Interviewer: The target is glycine cleavage system H protein from Actinomycetota: MNIPEDLMYSADHQWIRVEEDGVIRIGVTDYAQDALGEVVFVDLPEIDLEIEKGNMLGEVESSKSVSEISAPMSGKIIEINDDLEVYPMKINEDPYGEGWICLMRTDGSNPIDVLLDADSYRLILEG

The starting minibinder is: GPSPSSRAEKRELRRRLRKFSHGERVRLYRFLNYVFDLLKKAGISVDRAKRIVRELAFKIALQ

This is the structural model for those sequences.
Amino acid sequence: MNIPEDLMYSADHQWIRVEEDGVIRIGVTDYAQDALGEVVFVDLPEIDLEIEKGNMLGEVESSKSVSEISAPMSGKIIEINDDLEVYPMKINEDPYGEGWICLMRTDGSNPIDVLLDADSYRLILEG
Amino acid sequence: GPSPSSRAEKRELRRRLRKFSHGERVRLYRFLNYVFDLLKKAGISVDRAKRIVRELAFKIALQ
């Protein structure tokens, strides 16, 4: 199970890359893509959507189930990965790279105060 | 082309597809992704292939 050390994580199996200017990049983890199975559709959020932590920002439909994507932090959606409209399997093939879902500009919250580091996330997976 | 009308169409299509079972939707999405890939291999631009596939999906969803 691949858990890059340079990312942050949520208990809902999302990865977060902290970028510049208060921006975070959001995707699902290798654990999540494996649990989902073959992803066939992604319902991406609207650009400019303002959303609070924990609310639904999108949806993933796989061969096994339909899963909600929850906002890992509060903020505003500033970009989406349009490639997922036609290449939803990028979530399975490259979850930490081409499988990214959206960019969010946060409301000023510090990711360290809200999110898990790789070691903490690994402990959740190990139970 | 204008992104707002494309996104509105995607939401309406998703709404209509909720009447199908999960298994039916998975089969439909696999089919549509395959058609998109064939159009790309035939030299159709990404934007045009997306529009063709979306139109096909609407025709199927309207029965």

Designer: Every structure and every effect on binding here is a computational prediction, not a measurement.

Interviewer: Binder F36 rests against target V86 and Y87. Categorise F to W at position 36: affinity-enhancing, affinity-reducing, or affinity-neutral.

Designer: Predicted affinity-reducing, so the start remains the incumbent. W36 keeps only target Y87, and the binder shifts, trading salt bridges to target E59 and E85 for others. The larger ring may fit poorly.

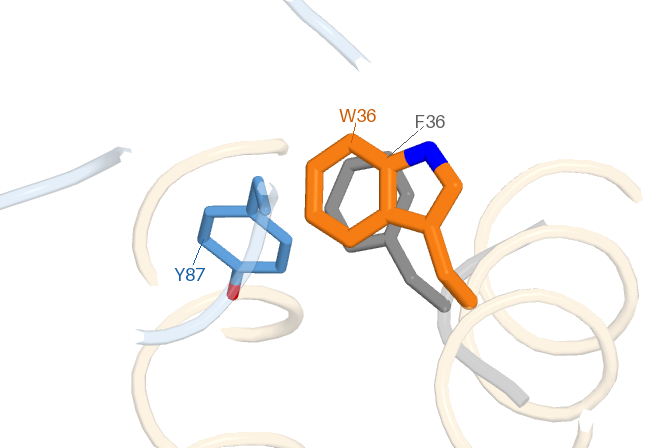
F to W at position 36 near target Y87, with the old binder overlaid on the new pose, the old side chain gray, the new orange and target residues blue. Only one of the repeated predictions is pictured each time, with dashes for its possible hydrogen bonds; the text goes by what most predictions agree on, which may be fewer bonds.

Interviewer: Give me a call on F to A at position 36 with R to D at position 48, which has no steady target contact: keep, cut, or indifferent?

Designer: Keep; predicted binding improves, making this the incumbent. A36 still touches target V86 and Y87, while binder R14 gains target D43 and binder K40 reaches Y87. A smaller residue may let the helix settle, though this variant doesn't separate the substitutions.

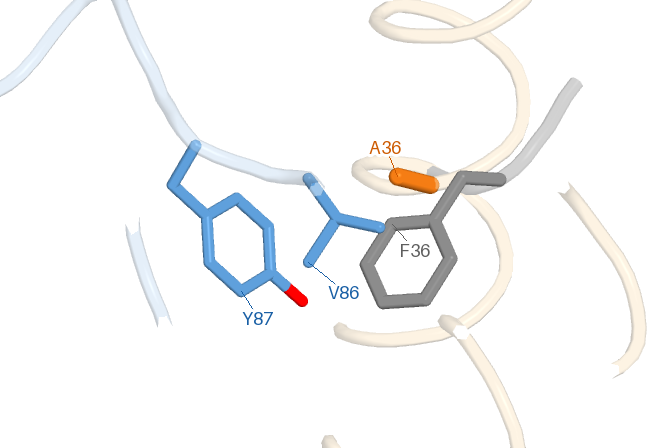
F to A at position 36, with target V86 and Y87.

Interviewer: Binder P2, in a loop, touches target I80 and D82. If P to Q at position 2 were the only difference from the incumbent, would binding remain the same?

Designer: Yes, it is predicted to stay about the same, so P2 remains. Q2 hydrogen-bonds to target D82, perhaps offsetting the lost packing.

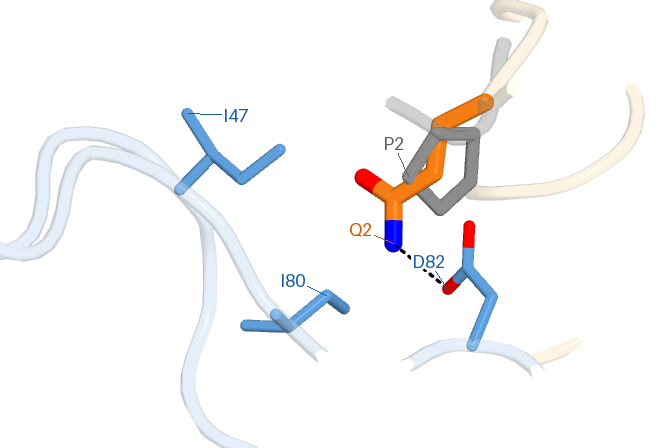
P to Q at position 2, with target I47, I80 and D82.

Interviewer: Binder R25 and R54 form salt bridges with target E61 and E85, respectively. Categorise R to M at position 25 with R to K at position 54.

Designer: Strongly affinity-reducing in the prediction. The binder cannot be placed reliably. Methionine cannot pair with a carboxylate and lysine has less reach than arginine, so either could contribute.

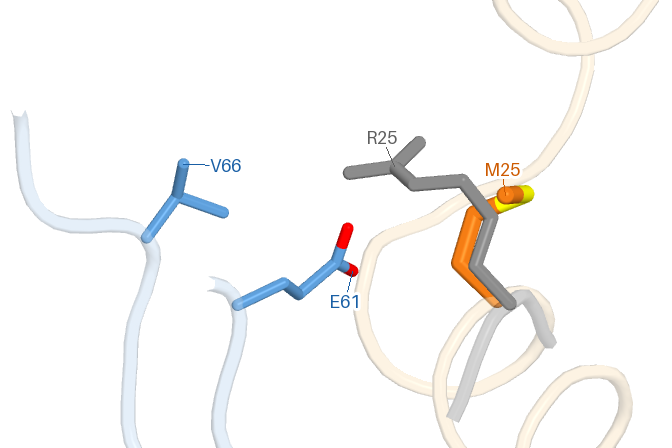
R to M at position 25, with target E61 and V66.

Interviewer: Binder K40 lies against target Y87, near the like-charged target K90. Keep, cut, or indifferent on K to R at position 40?

Designer: Indifferent; computed binding is essentially flat, and K40 stays. Arginine preserves both the charge and the contact with target Y87, which probably explains it.

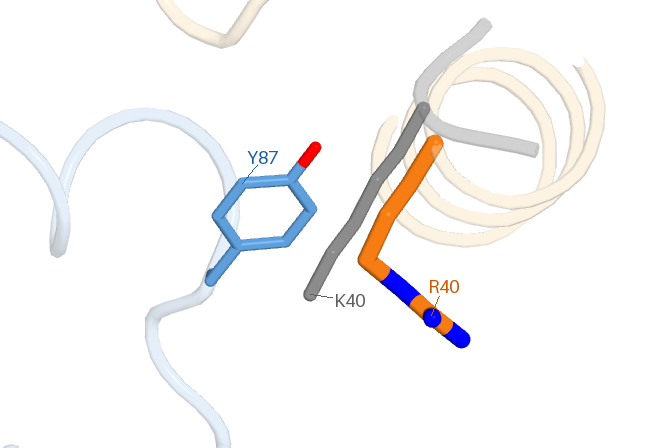
K to R at position 40, with target Y87.

Interviewer: Binder Y29 covers target strand residues V40 and F41. With only Y to S at position 29, would binding remain the same?

Designer: Yes, roughly, as modelled; Y29 stays. Serine retains only target V40, but the pose shifts and binder K10 and R14 reach target D82, possibly compensating.

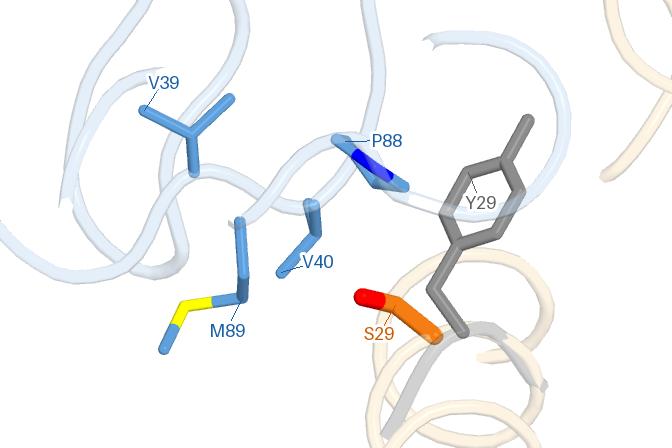
Y to S at position 29, with the old binder overlaid on the new pose beside target V39, V40, P88 and M89.

Interviewer: Categorise Y to M at position 29 together with V to S at position 46, where the valine touches target Y87.

Designer: Predicted affinity-reducing. M29 retains target V40 and F41, while S46 exchanges target Y87 for a hydrogen bond to target D83. Losing that nonpolar contact may hurt, but the methionine could too.

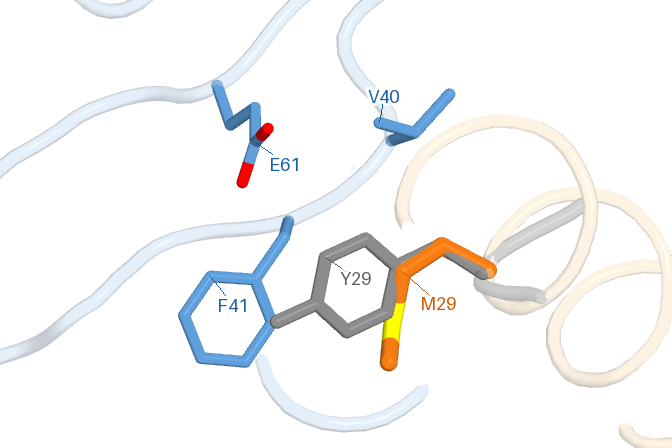
Y to M at position 29, with target V40, F41 and E61.

Interviewer: Binder H22 touches target E61, K64 and S65 and hydrogen-bonds to the S62 backbone. Binder R25, K50 and R54 pair with target E61, D82 and E85. Your call on H to L at position 22, R to Y at position 25, K to H at position 50 and R to K at position 54?

Designer: Cut; predicted binding worsens greatly, and no dependable pose emerges. Disturbing so many polar contacts together is a plausible cause.

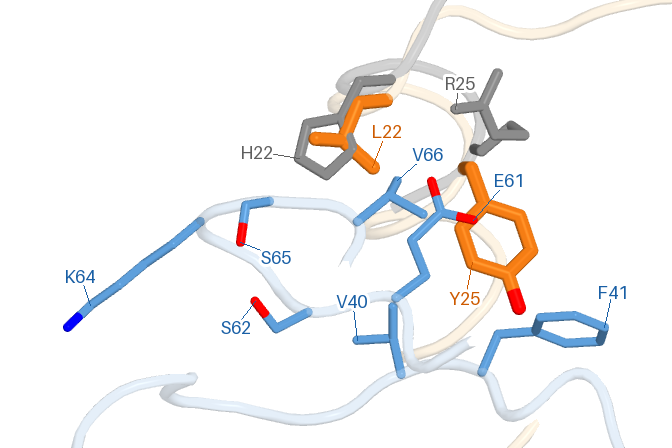
H to L at position 22 and R to Y at position 25, overlaid on the earlier pose near target E61, S62, K64 and S65.

Interviewer: Binder R30 forms a salt bridge with target loop residue E38. With R to H at position 30 alone, would binding remain the same?

Designer: No, it is expected to decrease. H30 hydrogen-bonds to target E38, but a mostly neutral histidine probably cannot replace the charge pair. Binder V26 also loses target V40.

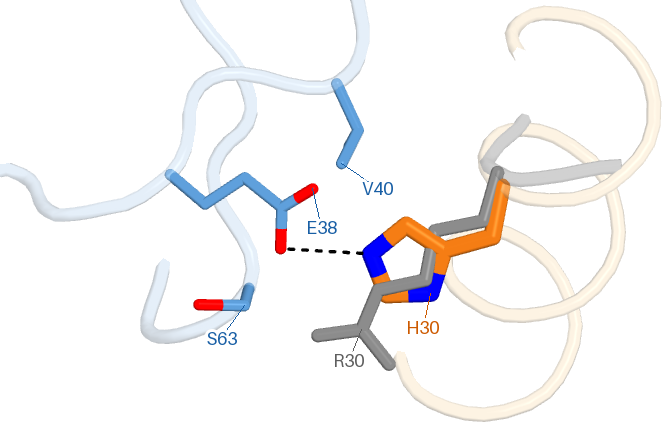
R to H at position 30, with target E38, V40 and S63.

Interviewer: Binder A36 sits against target V86 and Y87. Categorise A to F at position 36.

Designer: Affinity-reducing, by prediction. Phenylalanine touches both, but binder R14 and K40 lose their packing against target D43 and Y87. Since binder D48 is unchanged, this isolates a benefit of alanine, probably its size.

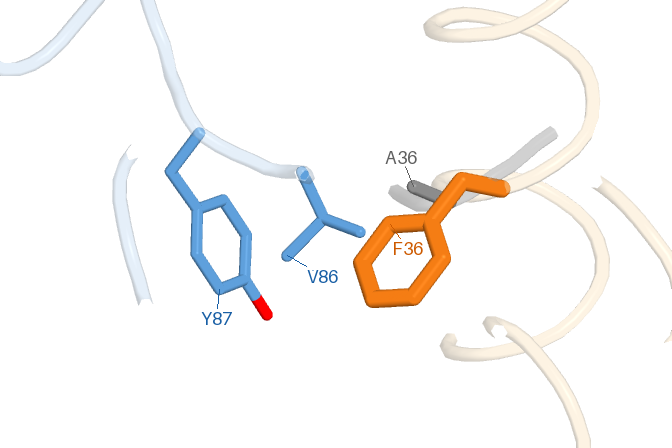
A to F at position 36, with target V86 and Y87.

Interviewer: Binder D37 only grazes target Y87. Keep, cut, or indifferent on D to L at position 37?

Designer: Keep; modelled binding improves, and this becomes the incumbent. L37 nestles against target Y87 and M89, whose aromatic ring and thioether likely suit leucine better than a carboxylate.

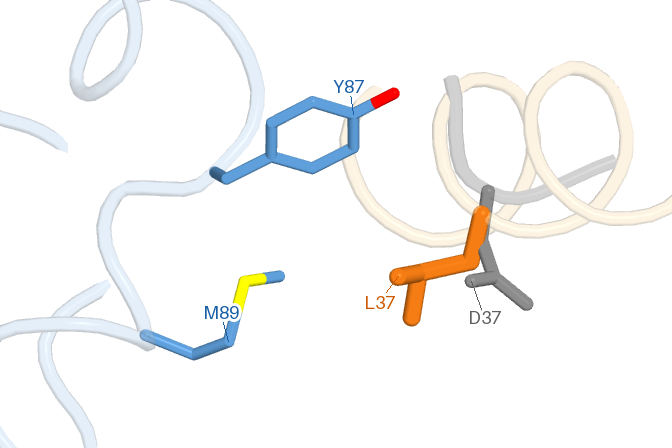
D to L at position 37, with target Y87 and M89.

Interviewer: Binder G1 brushes target I47 and D82. With just G to S at position 1, would binding remain the same?

Designer: Yes, the prediction is about level, so G1 stays. Serine merely skims target I47, suggesting this end contributes little.

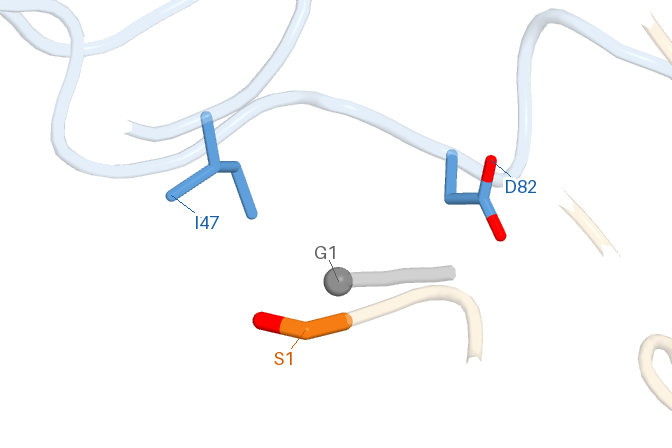
G to S at position 1, with target I47 and D82.

Interviewer: Binder R25 pairs with target E61, and binder A49 lightly touches target V86 and Y87. Categorise R to Q at position 25 with A to G at position 49.

Designer: Predicted to be sharply affinity-reducing. Q25 hardly reaches target E61, and G49 has no lasting contact. The lost salt bridge is a suspect, though glycine may also destabilise the third helix.

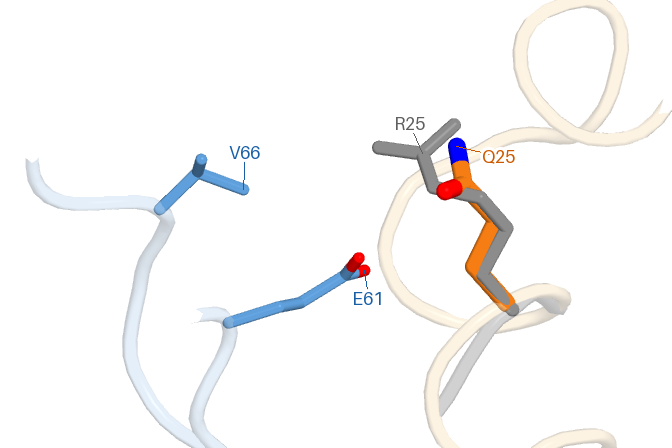
R to Q at position 25, with target E61 and V66.

Interviewer: Binder P2 touches target I80. Binder N33 hydrogen-bonds to the target's V40 backbone and meets its P88 and M89. Binder K50 lies along target D82, E85 and V86, while binder L62 has no steady partner. Your call on P to N at position 2, N to G at position 33, K to A at position 50 and L to R at position 62?

Designer: Cut; computed binding worsens greatly. N2 adds target I47, but A50 only grazes target E85 and V86, and G33 and R62 hold no contacts. Losing the backbone hydrogen bond may matter, though no substitution is isolated.

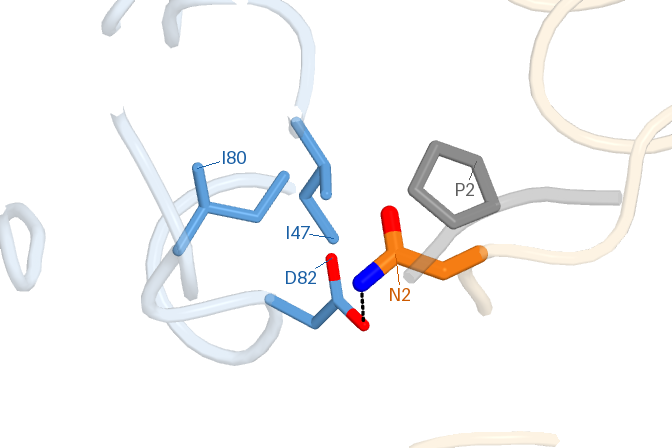
P to N at position 2, with target I47, I80 and D82.

Interviewer: Binder K10 has no steady partner, V46 touches target Y87, K50 lies along target D82, E85 and V86, and binder R54 pairs with that E85. With K to V at position 10, V to K at position 46, K to A at position 50 and R to H at position 54, would binding remain the same?

Designer: No, it is predicted to increase, and all four enter the incumbent. V10 meets target F41. K46 forms salt bridges with target D82 and D83 while lying against V86 and Y87. Binder A50 and H54 largely disengage, but binder R7 picks up target E85. Together, the new packing and charge pairs seem to outweigh the losses.

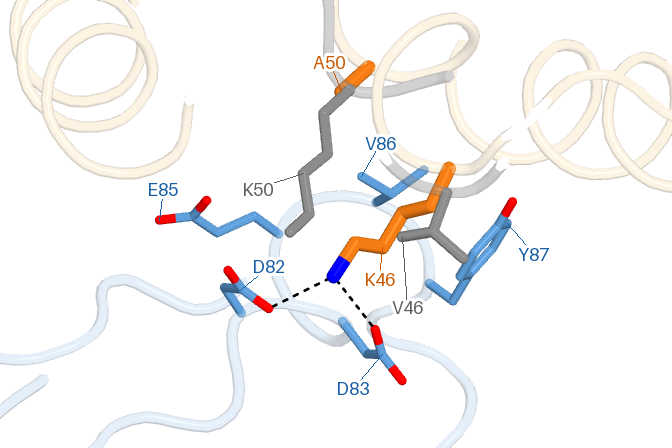
V to K at position 46 and K to A at position 50, with target D82, D83, E85, V86 and Y87.

Interviewer: Binder R11 pairs with target E46, and binder K46 with target D82 and D83. Binder L37 and K40 share target Y87, with L37 also on target M89. Categorise R to L at position 11, L to R at position 37, K to S at position 40 and K to R at position 46.

Designer: Affinity-reducing, as computed. L11 loses the bridge to target E46, and R46 the one to target D82. R37 leaves target Y87 and pairs with target E93, while S40 still touches Y87. The new bridge apparently cannot cover the combined losses.

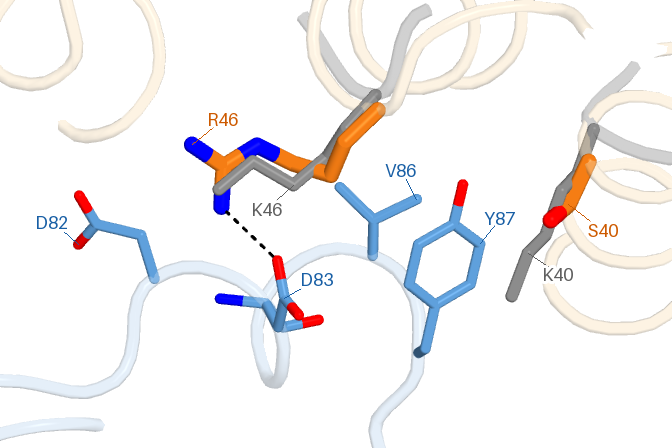
K to R at position 46 and K to S at position 40, with target D82, D83, V86 and Y87.

Interviewer: Which design is best overall?

Designer: The incumbent carrying V10, A36, L37, K46, D48, A50 and H54, predicted to bind far better than the start, with a confidently modelled interface: GPSPSSRAEVRELRRRLRKFSHGERVRLYRFLNYVALLLKKAGISKDDAARIVHELAFKIALQ

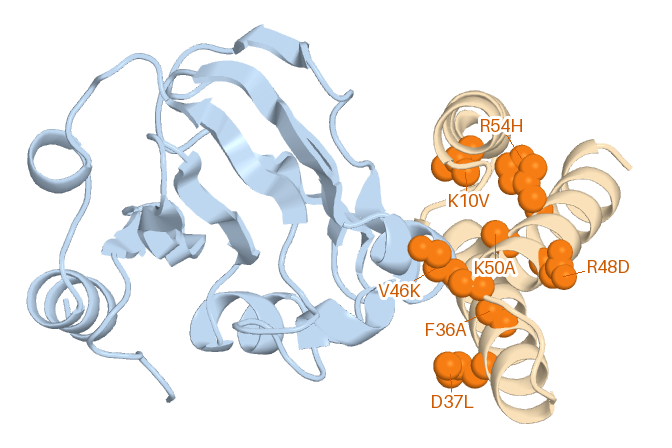
The final complex, with the target pale blue, the binder pale orange and side chains that differ from the start as orange spheres.

Interviewer: What does this target want from a binder?

Designer: The predictions favor positive charges facing its acidic surface: binder R7 and R11 at target E46, R14 at target E59 and E61, R25 at target E61, R30 at target E38, and K46 at target D82 and D83. Binder H22 and N33 supply hydrogen bonds to the target backbone.

They also favor a small residue at binder position 36 and leucine at 37, around target Y87 and M89. Binder V10, V26 and Y29 cover the target's V40 and F41 patch, although position 29 tolerates serine.

They argue against bulky aromatics at binder position 36, aspartate at 37 and histidine at 30. Replacing binder R25, H22 or N33 also looks risky, although that evidence comes only from combined substitutions.